Antibody Fv variants against the SAM domain of human sphingomyelin synthase-related protein 1

Target sequence: WTTKHVAVWLKDEGFFEYVDILCNKHRLDGITLLTLTEYDLRSPPLEIKVLGDIKRLMLSVRKLQKI

Starting Fv, numbered sequentially along each chain: VH: QVQLVQSGAEVKKPGASVKVSCKAFGYDFELFRIHWVRQAPGQGLEWVGWIRIFYDEIRYAQKFQGRVTMTRDTSISTAYMELSRLRSDDTAVYYCARENYSYYSSALDYWGQGTMVTVSS VL: DIQMTQSPSSVSASVGDRVTIACQASQSISSSLNWYQQRPGKAPQLLIYKASTLQSGVPSRFSGSGSGTDFTLTINSLQPEDFATYYCQQNKNRLVTFGGGTKLEIK

Predicted structure:
């Protein structure tokens, strides 16, 4: 998956507001998306503060990992 | 600014085909779906279908299945709708509209100006 | 398929009136309902999505309510620009159905 594939997936899962930071600024692609952790999301440089969004995003990532 | 600009009015004879274009401006074309919606003179809105731009994934309303083809060209940010075997009751304004789809919400937030297609003998 | 029934099909009202438009789904659509305004000769415009959330730039005199099968659009203190046709639209299950429309005419 390219960063564009990740951007489309983020939007579909309800995380459009994170497309810029995750895809444009921090260049998440398919490999890095599948290795993403809650620690990564909470920690510098991302520092996402909304716990509900962190939990839901990681649920969506775990669904991708099962494929 | 988000804008959808459609091709000009068409006059067709019964049995012909028409292809309407919808060029997108001001947003990342591949992140959204495009819907086609028509409106016969004096009538309500009728959904024709949608195309999911990134995957080239399509859904047609059952009424149009077999007569409609929706395509896109991402290099010029343009979606297309082709309707074949035209009849006089296909006379309508055809709109394209952008769907801001997500897990939590979905709505047609920006619409093209419409394309009048007239089918007459 | 989910059928959408709008009522009334038309209504006459005066500037300053309060108007309520109903939309009923044939089965539960939760809150997956949008409202559109179409002024004569113009493309439709999104007013309300997710049953009750106003689209950016929409005046606060517009409101939406309901969930499940019964939905309402309310316009408080009608203005001259509000005389238009209003459509509800469901999009549950990736299929789209519009209501038949409600034409709001000046009395």
């Amino acid at each position: 998956w390219t960063t564009k594939h990740v951007a489309v997936w983020l939007k579909d899962e309800g995380f459009f507001e994170y497309v810029d930071i995750l895809c444009n600024k921090h260049r998440l692609d398919g490999i890095t998306l599948l290795t993403l952790t809650e620690y990564d999301l909470r920690s510098p440089p991302l520092e996402i503060k909304v716990l509900g969004d962190i939990k839901r995003l990681m649920l969506s990532v775990r669904k991708l990992q099962k494929i | 600014q988000v804008q959808l600009v459609q091709s000009g009015a068409e006059v067709k004879k019964p049995g012909a085909s028409v292809k309407v274009s919808c060029k997108a401006f001001g947003y990342d074309f591949e992140l959204f779906r495009i819907h086609w919606v028509r409106q016969a003179p004096g009538q309500g809105l009728e959904w024709v279908g949608w195309i999911r731009i990134f995957y080239d994934e399509i859904r047609y309303a059952q009424k149009f299945q077999g007569r409609v083809t929706m395509t896109r060209d991402t290099s010029i940010s343009t979606a297309y709708m082709e309707l074949s075997r035209l009849r006089s009751d296909d006379t309508a304004v055809y709109y394209c509209a952008r769907e801001n789809y997500s897990y939590y919400s979905s709505a047609l937030d920006y619409w093209g100006q419409g394309t009048m297609v007239t089918v007459s003998s | 398929d989910i059928q959408m029934t709008q009522s009334p099909s038309s209504v006459s009202a005066s500037v300053g009136d309060r108007v309520t438009i109903a939309c009923q789904a044939s089965q539960s659509i939760s809150s997956s309902l949008n409202w559109y305004q179409q002024r004569p000769g113009k493309a439709p415009q999104l007013l309300i999505y997710k049953a009750s959330t106003l689209q950016s730039g929409v005046p606060s005199r517009f409101s939406g309510s309901g969930s499940g099968t019964d939905f309402t659009l309310t316009i408080n203190s009608l203005q001259p620009e509000d005389f238009a046709t209003y459509y509800c639209q469901q999009n549950k299950n990736r299929l789209v159905t519009f209501g038949g429309g409600t034409k709001l005419e000046i009395k």

All structures and binding effects here are computed predictions, and experiments might show something different.

1. Problem: The starting Fv is the first parent sequence. Its VH Phe54, in CDR-H2, rests against target Lys4, His5 and Val8. What does VH p.Phe54Ser do? Solution: The variant ranks worse and is dropped. It has no reliable bound pose, so its contacts are unknown. Serine is probably too small to cover the helical surface that the ring occupies.

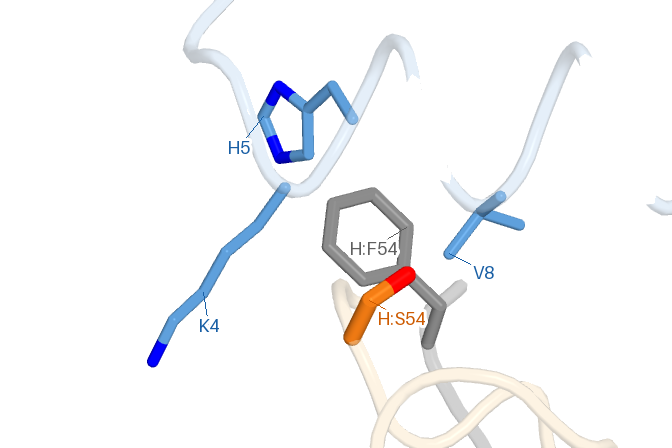
VH p.Phe54Ser, with the old side chain in gray, the new one in orange, and target Lys4, His5 and Val8 in blue. Each close-up shows one of several predicted models, with close polar atoms joined by dashes; only those that persist from model to model count as bonds in the text.

2. Problem: VH Phe32, in CDR-H1, lies against target Lys11 and Phe16. How does VH p.Phe32Tyr compare with the parent sequence? Solution: Predicted binding is weaker, and Phe32 stays. The Fv cannot be placed confidently on the target. Tyrosine adds only a hydroxyl, which may be crowded or lack a hydrogen-bond partner in this largely nonpolar contact.

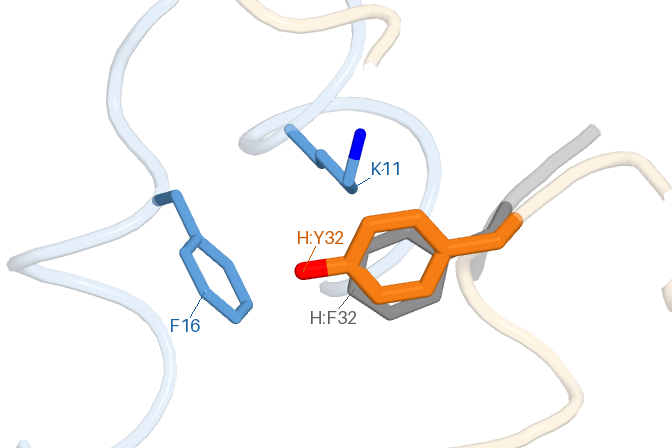
VH p.Phe32Tyr beside target Lys11 and Phe16.

3. Problem: VH Asp28, in CDR-H1, forms a salt bridge with target Lys4. What follows from VH p.Asp28Trp? Solution: The mutation is predicted to be damaging and is not kept. No dependable complex emerges, but tryptophan has no charge to pair with lysine, so losing the salt bridge is a plausible cause, as is the added bulk.

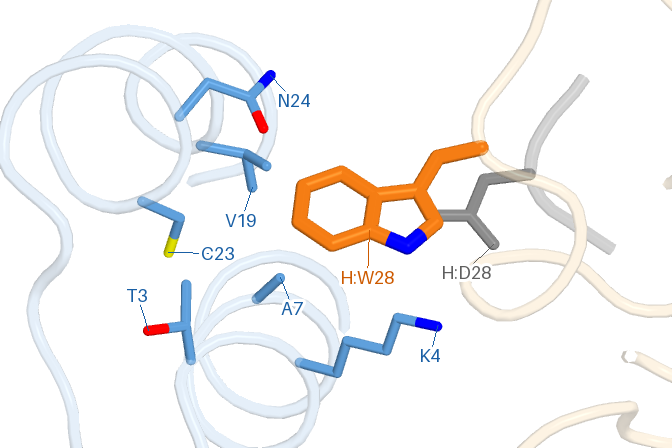
VH p.Asp28Trp with target Thr3, Lys4, Ala7, Val19, Cys23 and Asn24.

4. Problem: In CDR-H3, VH Asn100 hydrogen-bonds to target Lys11. How does VH p.Asn100Tyr fare? Solution: Computed binding goes down, so Asn100 remains. The variant's binding geometry is uncertain. A long aromatic side chain probably cannot reproduce the hydrogen bond made by the compact asparagine.

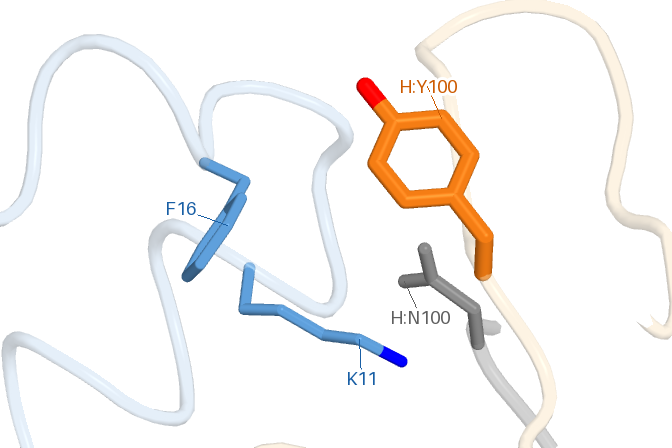
VH p.Asn100Tyr near target Lys11 and Phe16.

5. Problem: VH Phe54 covers target Lys4, His5 and Val8, while VH Glu99, in CDR-H3, only grazes target Lys11. What is the effect of VH p.Phe54His + p.Glu99Ser? Solution: The pair is expected to reduce affinity and is set aside. There is no trustworthy pose to inspect. A preference for a nonpolar ring at position 54 would fit both this result and that of p.Phe54Ser, but the two mutations here cannot be judged separately.

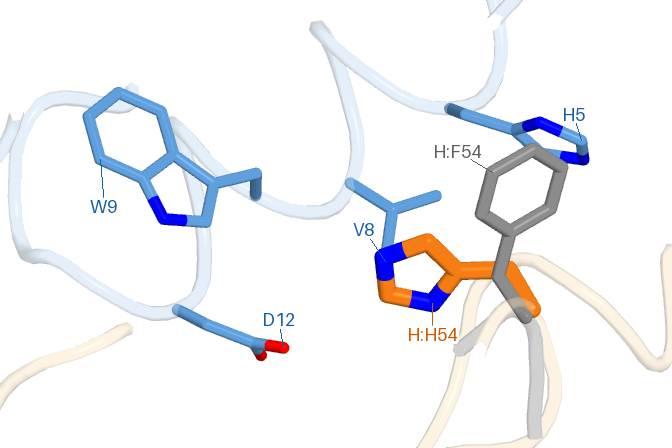
VH p.Phe54His, with the old binder laid onto the new pose, beside target His5, Val8, Trp9 and Asp12.

6. Problem: In CDR-H1, VH Leu31 touches target Ala7 and Val8, and VH Phe32 touches target Lys11 and Phe16. What happens with VH p.Leu31His + p.Phe32Arg? Solution: This variant ranks worse, leaving the parent sequence unchanged. Its position on the target is unresolved. Polar replacements probably suit this hydrophobic patch poorly, and arginine could repel target Lys11, though either mutation might be responsible.

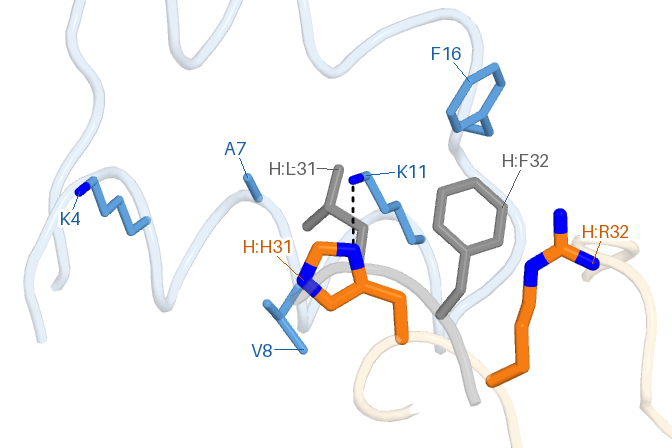
VH p.Leu31His + p.Phe32Arg with target Lys4, Ala7, Val8, Lys11 and Phe16.

7. Problem: VH Arg52, in CDR-H2, makes a salt bridge with target Asp12. How does VH p.Arg52Lys affect the design? Solution: Predicted binding is weaker, and arginine is retained. No convincing bound arrangement is found. Since both residues are positive, the contact may depend on arginine's reach and its flat guanidinium group, which can engage both oxygens of a carboxylate.

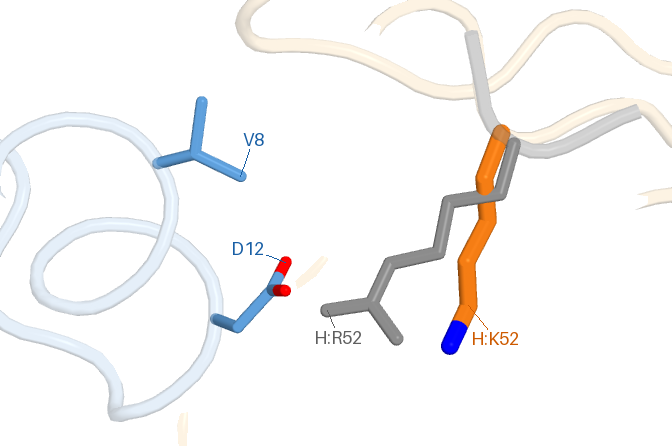
VH p.Arg52Lys next to target Val8 and Asp12.

8. Problem: VH Glu30, in CDR-H1, skims target Lys4 and Val8, and VH Tyr103, in CDR-H3, brushes target Asp12, Glu13 and Gly14. What does VH p.Glu30Asp + p.Tyr103Lys do? Solution: It ranks far better and becomes the parent sequence. Asp30 now lies against target Lys4 and forms a salt bridge with it. Lys103 does the same with target Glu13, and its backbone hydrogen-bonds to the backbone of target Asp12. Turning glancing contacts into charge pairs likely explains the gain, despite the like charge of target Lys63 near Lys103. Neither mutation can be credited alone.

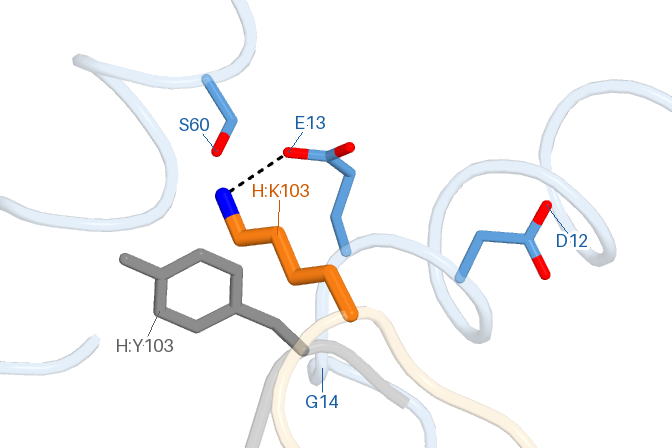
VH p.Tyr103Lys with target Asp12, Glu13, Gly14 and Ser60.

9. Problem: VH Phe32 sits against target Lys11 and Phe16. VH Tyr101, in CDR-H3, makes a backbone hydrogen bond to target Lys11 and leans on target Asp12. How does VH p.Phe32Trp + p.Tyr101Arg fare? Solution: Computed binding goes down sharply, and neither mutation is kept. Trp32 touches the same residues and Arg101 keeps the backbone bond, but its packing against target Asp12 is gone. VH Asn100 also loses its hydrogen bond to target Lys11, while VH Lys103 gains one to target Ser60. The larger ring, the added positive charge or both may disturb the fit around target Lys11.

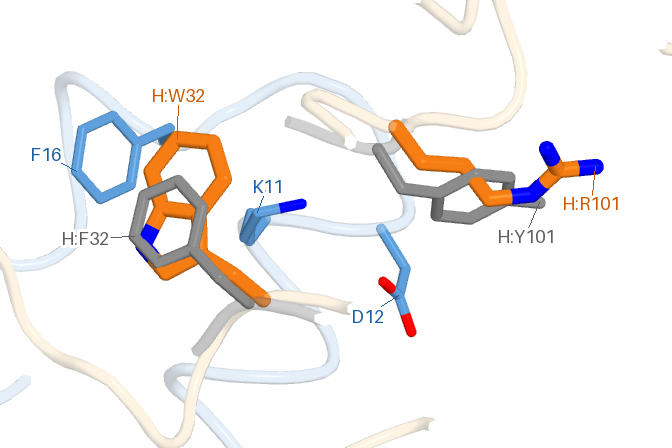
VH p.Phe32Trp + p.Tyr101Arg beside target Lys11, Asp12 and Phe16.

10. Problem: In the current parent sequence, VH Glu99 has no consistent contact with the target. What comes of VH p.Glu99Asp? Solution: The variant ranks slightly better and is carried forward. Asp99 keeps the negative charge on a shorter side chain and likewise makes no stable contact, so the contacts do not explain this small gain.

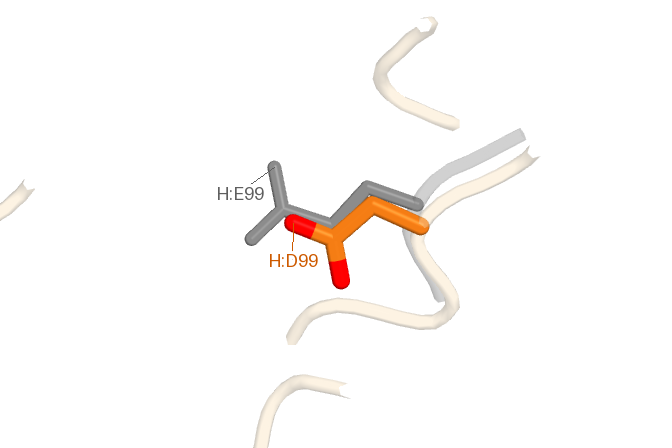
VH p.Glu99Asp, with no target residue close enough to be drawn.

11. Problem: VH Arg33, in CDR-H1, makes no lasting contact with the target. What is the effect of VH p.Arg33Tyr? Solution: The mutation is expected to enhance affinity and joins the parent sequence. Tyr33 does not engage the target steadily either. Removing a positive charge or changing how the loops are supported might help indirectly, but the contacts offer no explanation.

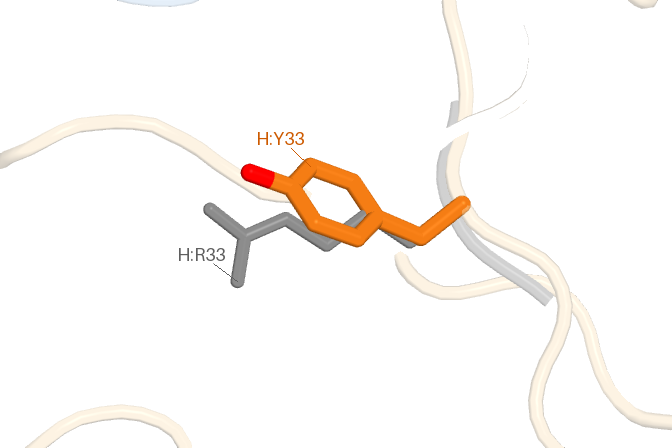
VH p.Arg33Tyr, with no target residue near enough to show.

12. Problem: VH Leu31 now nestles against target Ala7, Val8 and Phe16. How does VH p.Leu31Asp compare? Solution: Predicted binding is much weaker, so leucine stays. Asp31 still reaches target Phe16 but no longer packs against Ala7 or Val8. A short, charged side chain probably covers this nonpolar patch poorly and is costly to strip of water, a reading that also fits the earlier variant containing the polar His31.

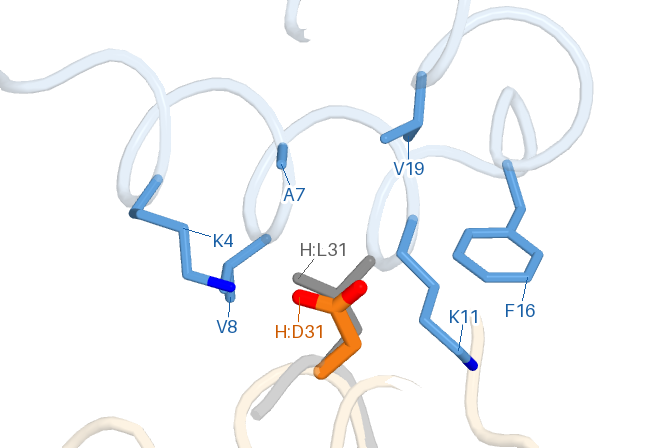
VH p.Leu31Asp among target Lys4, Ala7, Val8, Lys11, Phe16 and Val19.

13. Problem: In CDR-H3, VH Tyr101 has a backbone hydrogen bond to target Lys11, and VH Tyr104 rests on Gly14 in a target loop. What does VH p.Tyr101His + p.Tyr104His do? Solution: The pair is predicted to be tolerated, ranking about the same, and the parent sequence is retained. His101 keeps the backbone bond, His104 only grazes target Glu13 and Gly14, and VH Ser102 gains packing against target Asp12. A backbone bond need not depend on the side chain, and the small packing changes may offset each other.

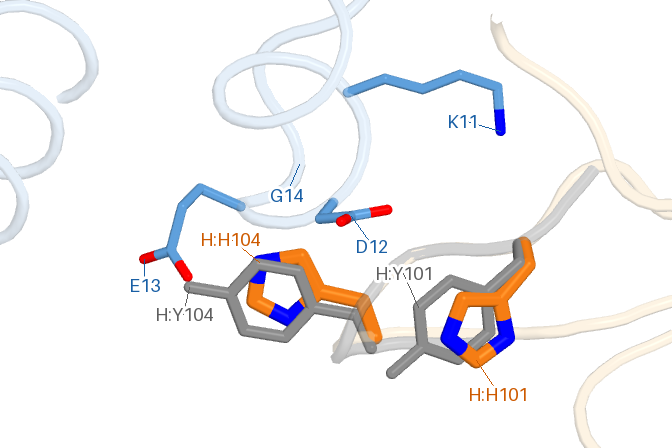
VH p.Tyr101His + p.Tyr104His with target Lys11, Asp12, Glu13 and Gly14.

14. Problem: VL Arg94, in CDR-L3, has no persistent contact with the target. What happens with VL p.Arg94Lys? Solution: Computed binding is essentially unchanged, and the mutation is not adopted. Lys94 also lacks a stable contact, so this exchange of positive side chains probably matters little to the interface.

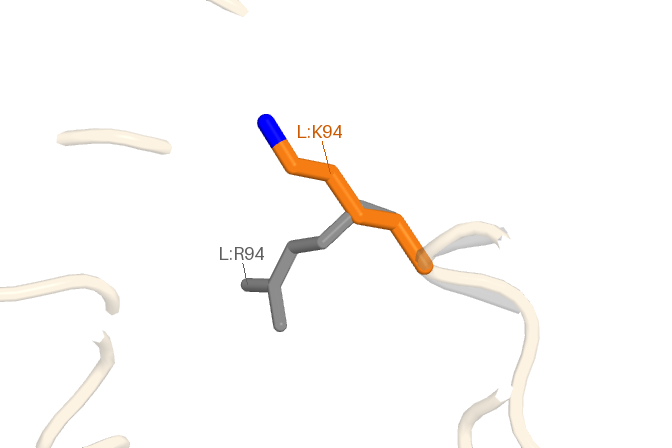
VL p.Arg94Lys, with no target residue within drawing range.

The best design overall is variant 11, which carries VH p.Glu30Asp + p.Arg33Tyr + p.Glu99Asp + p.Tyr103Lys. It ranks far better than the start, and its interface is predicted with moderate confidence.

Final sequence: VH: QVQLVQSGAEVKKPGASVKVSCKAFGYDFDLFYIHWVRQAPGQGLEWVGWIRIFYDEIRYAQKFQGRVTMTRDTSISTAYMELSRLRSDDTAVYYCARDNYSKYSSALDYWGQGTMVTVSS VL: DIQMTQSPSSVSASVGDRVTIACQASQSISSSLNWYQQRPGKAPQLLIYKASTLQSGVPSRFSGSGSGTDFTLTINSLQPEDFATYYCQQNKNRLVTFGGGTKLEIK

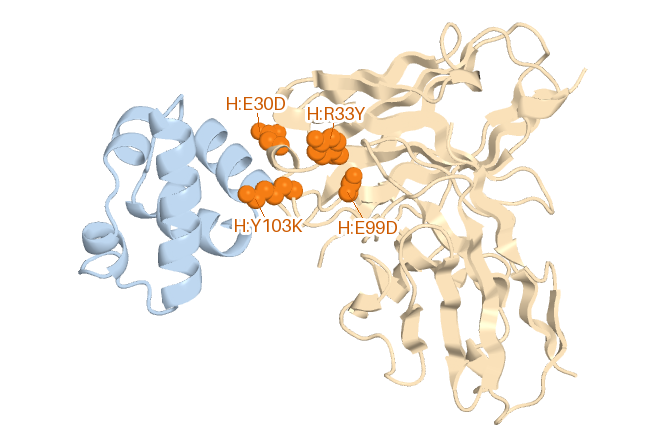
The whole final complex, with the target in pale blue, the binder in pale orange, and side chains that differ from the start as orange spheres.

Against this target, the predictions favor a VH-led interface with a nonpolar center. VH Leu31, Phe32 and Phe54 cover the helical surface formed by target Lys4, His5, Ala7, Val8, Lys11 and Phe16. Around them, the predictions favor matched charges: VH Asp28 and Asp30 for target Lys4, VH Arg52 for target Asp12, and VH Lys103 for target Glu13, although Asp30 and Lys103 are assessed only together. Hydrogen bonds from VH Asn100 and through the backbone at VH position 101 hold target Lys11, while VH Tyr55, never varied, bonds to target His5. VH Tyr33 and, slightly, Asp99 are preferred without steady target contact, and paired histidines at VH 101 and 104 are tolerated.

The predictions argue against small or polar replacements at VH 31 and 54, tyrosine at VH 32, bulky aromatics at VH 28 and 100, and lysine at VH 52. Tryptophan or arginine at VH 32 and arginine at VH 101 also warrant caution, though each appears only alongside another mutation.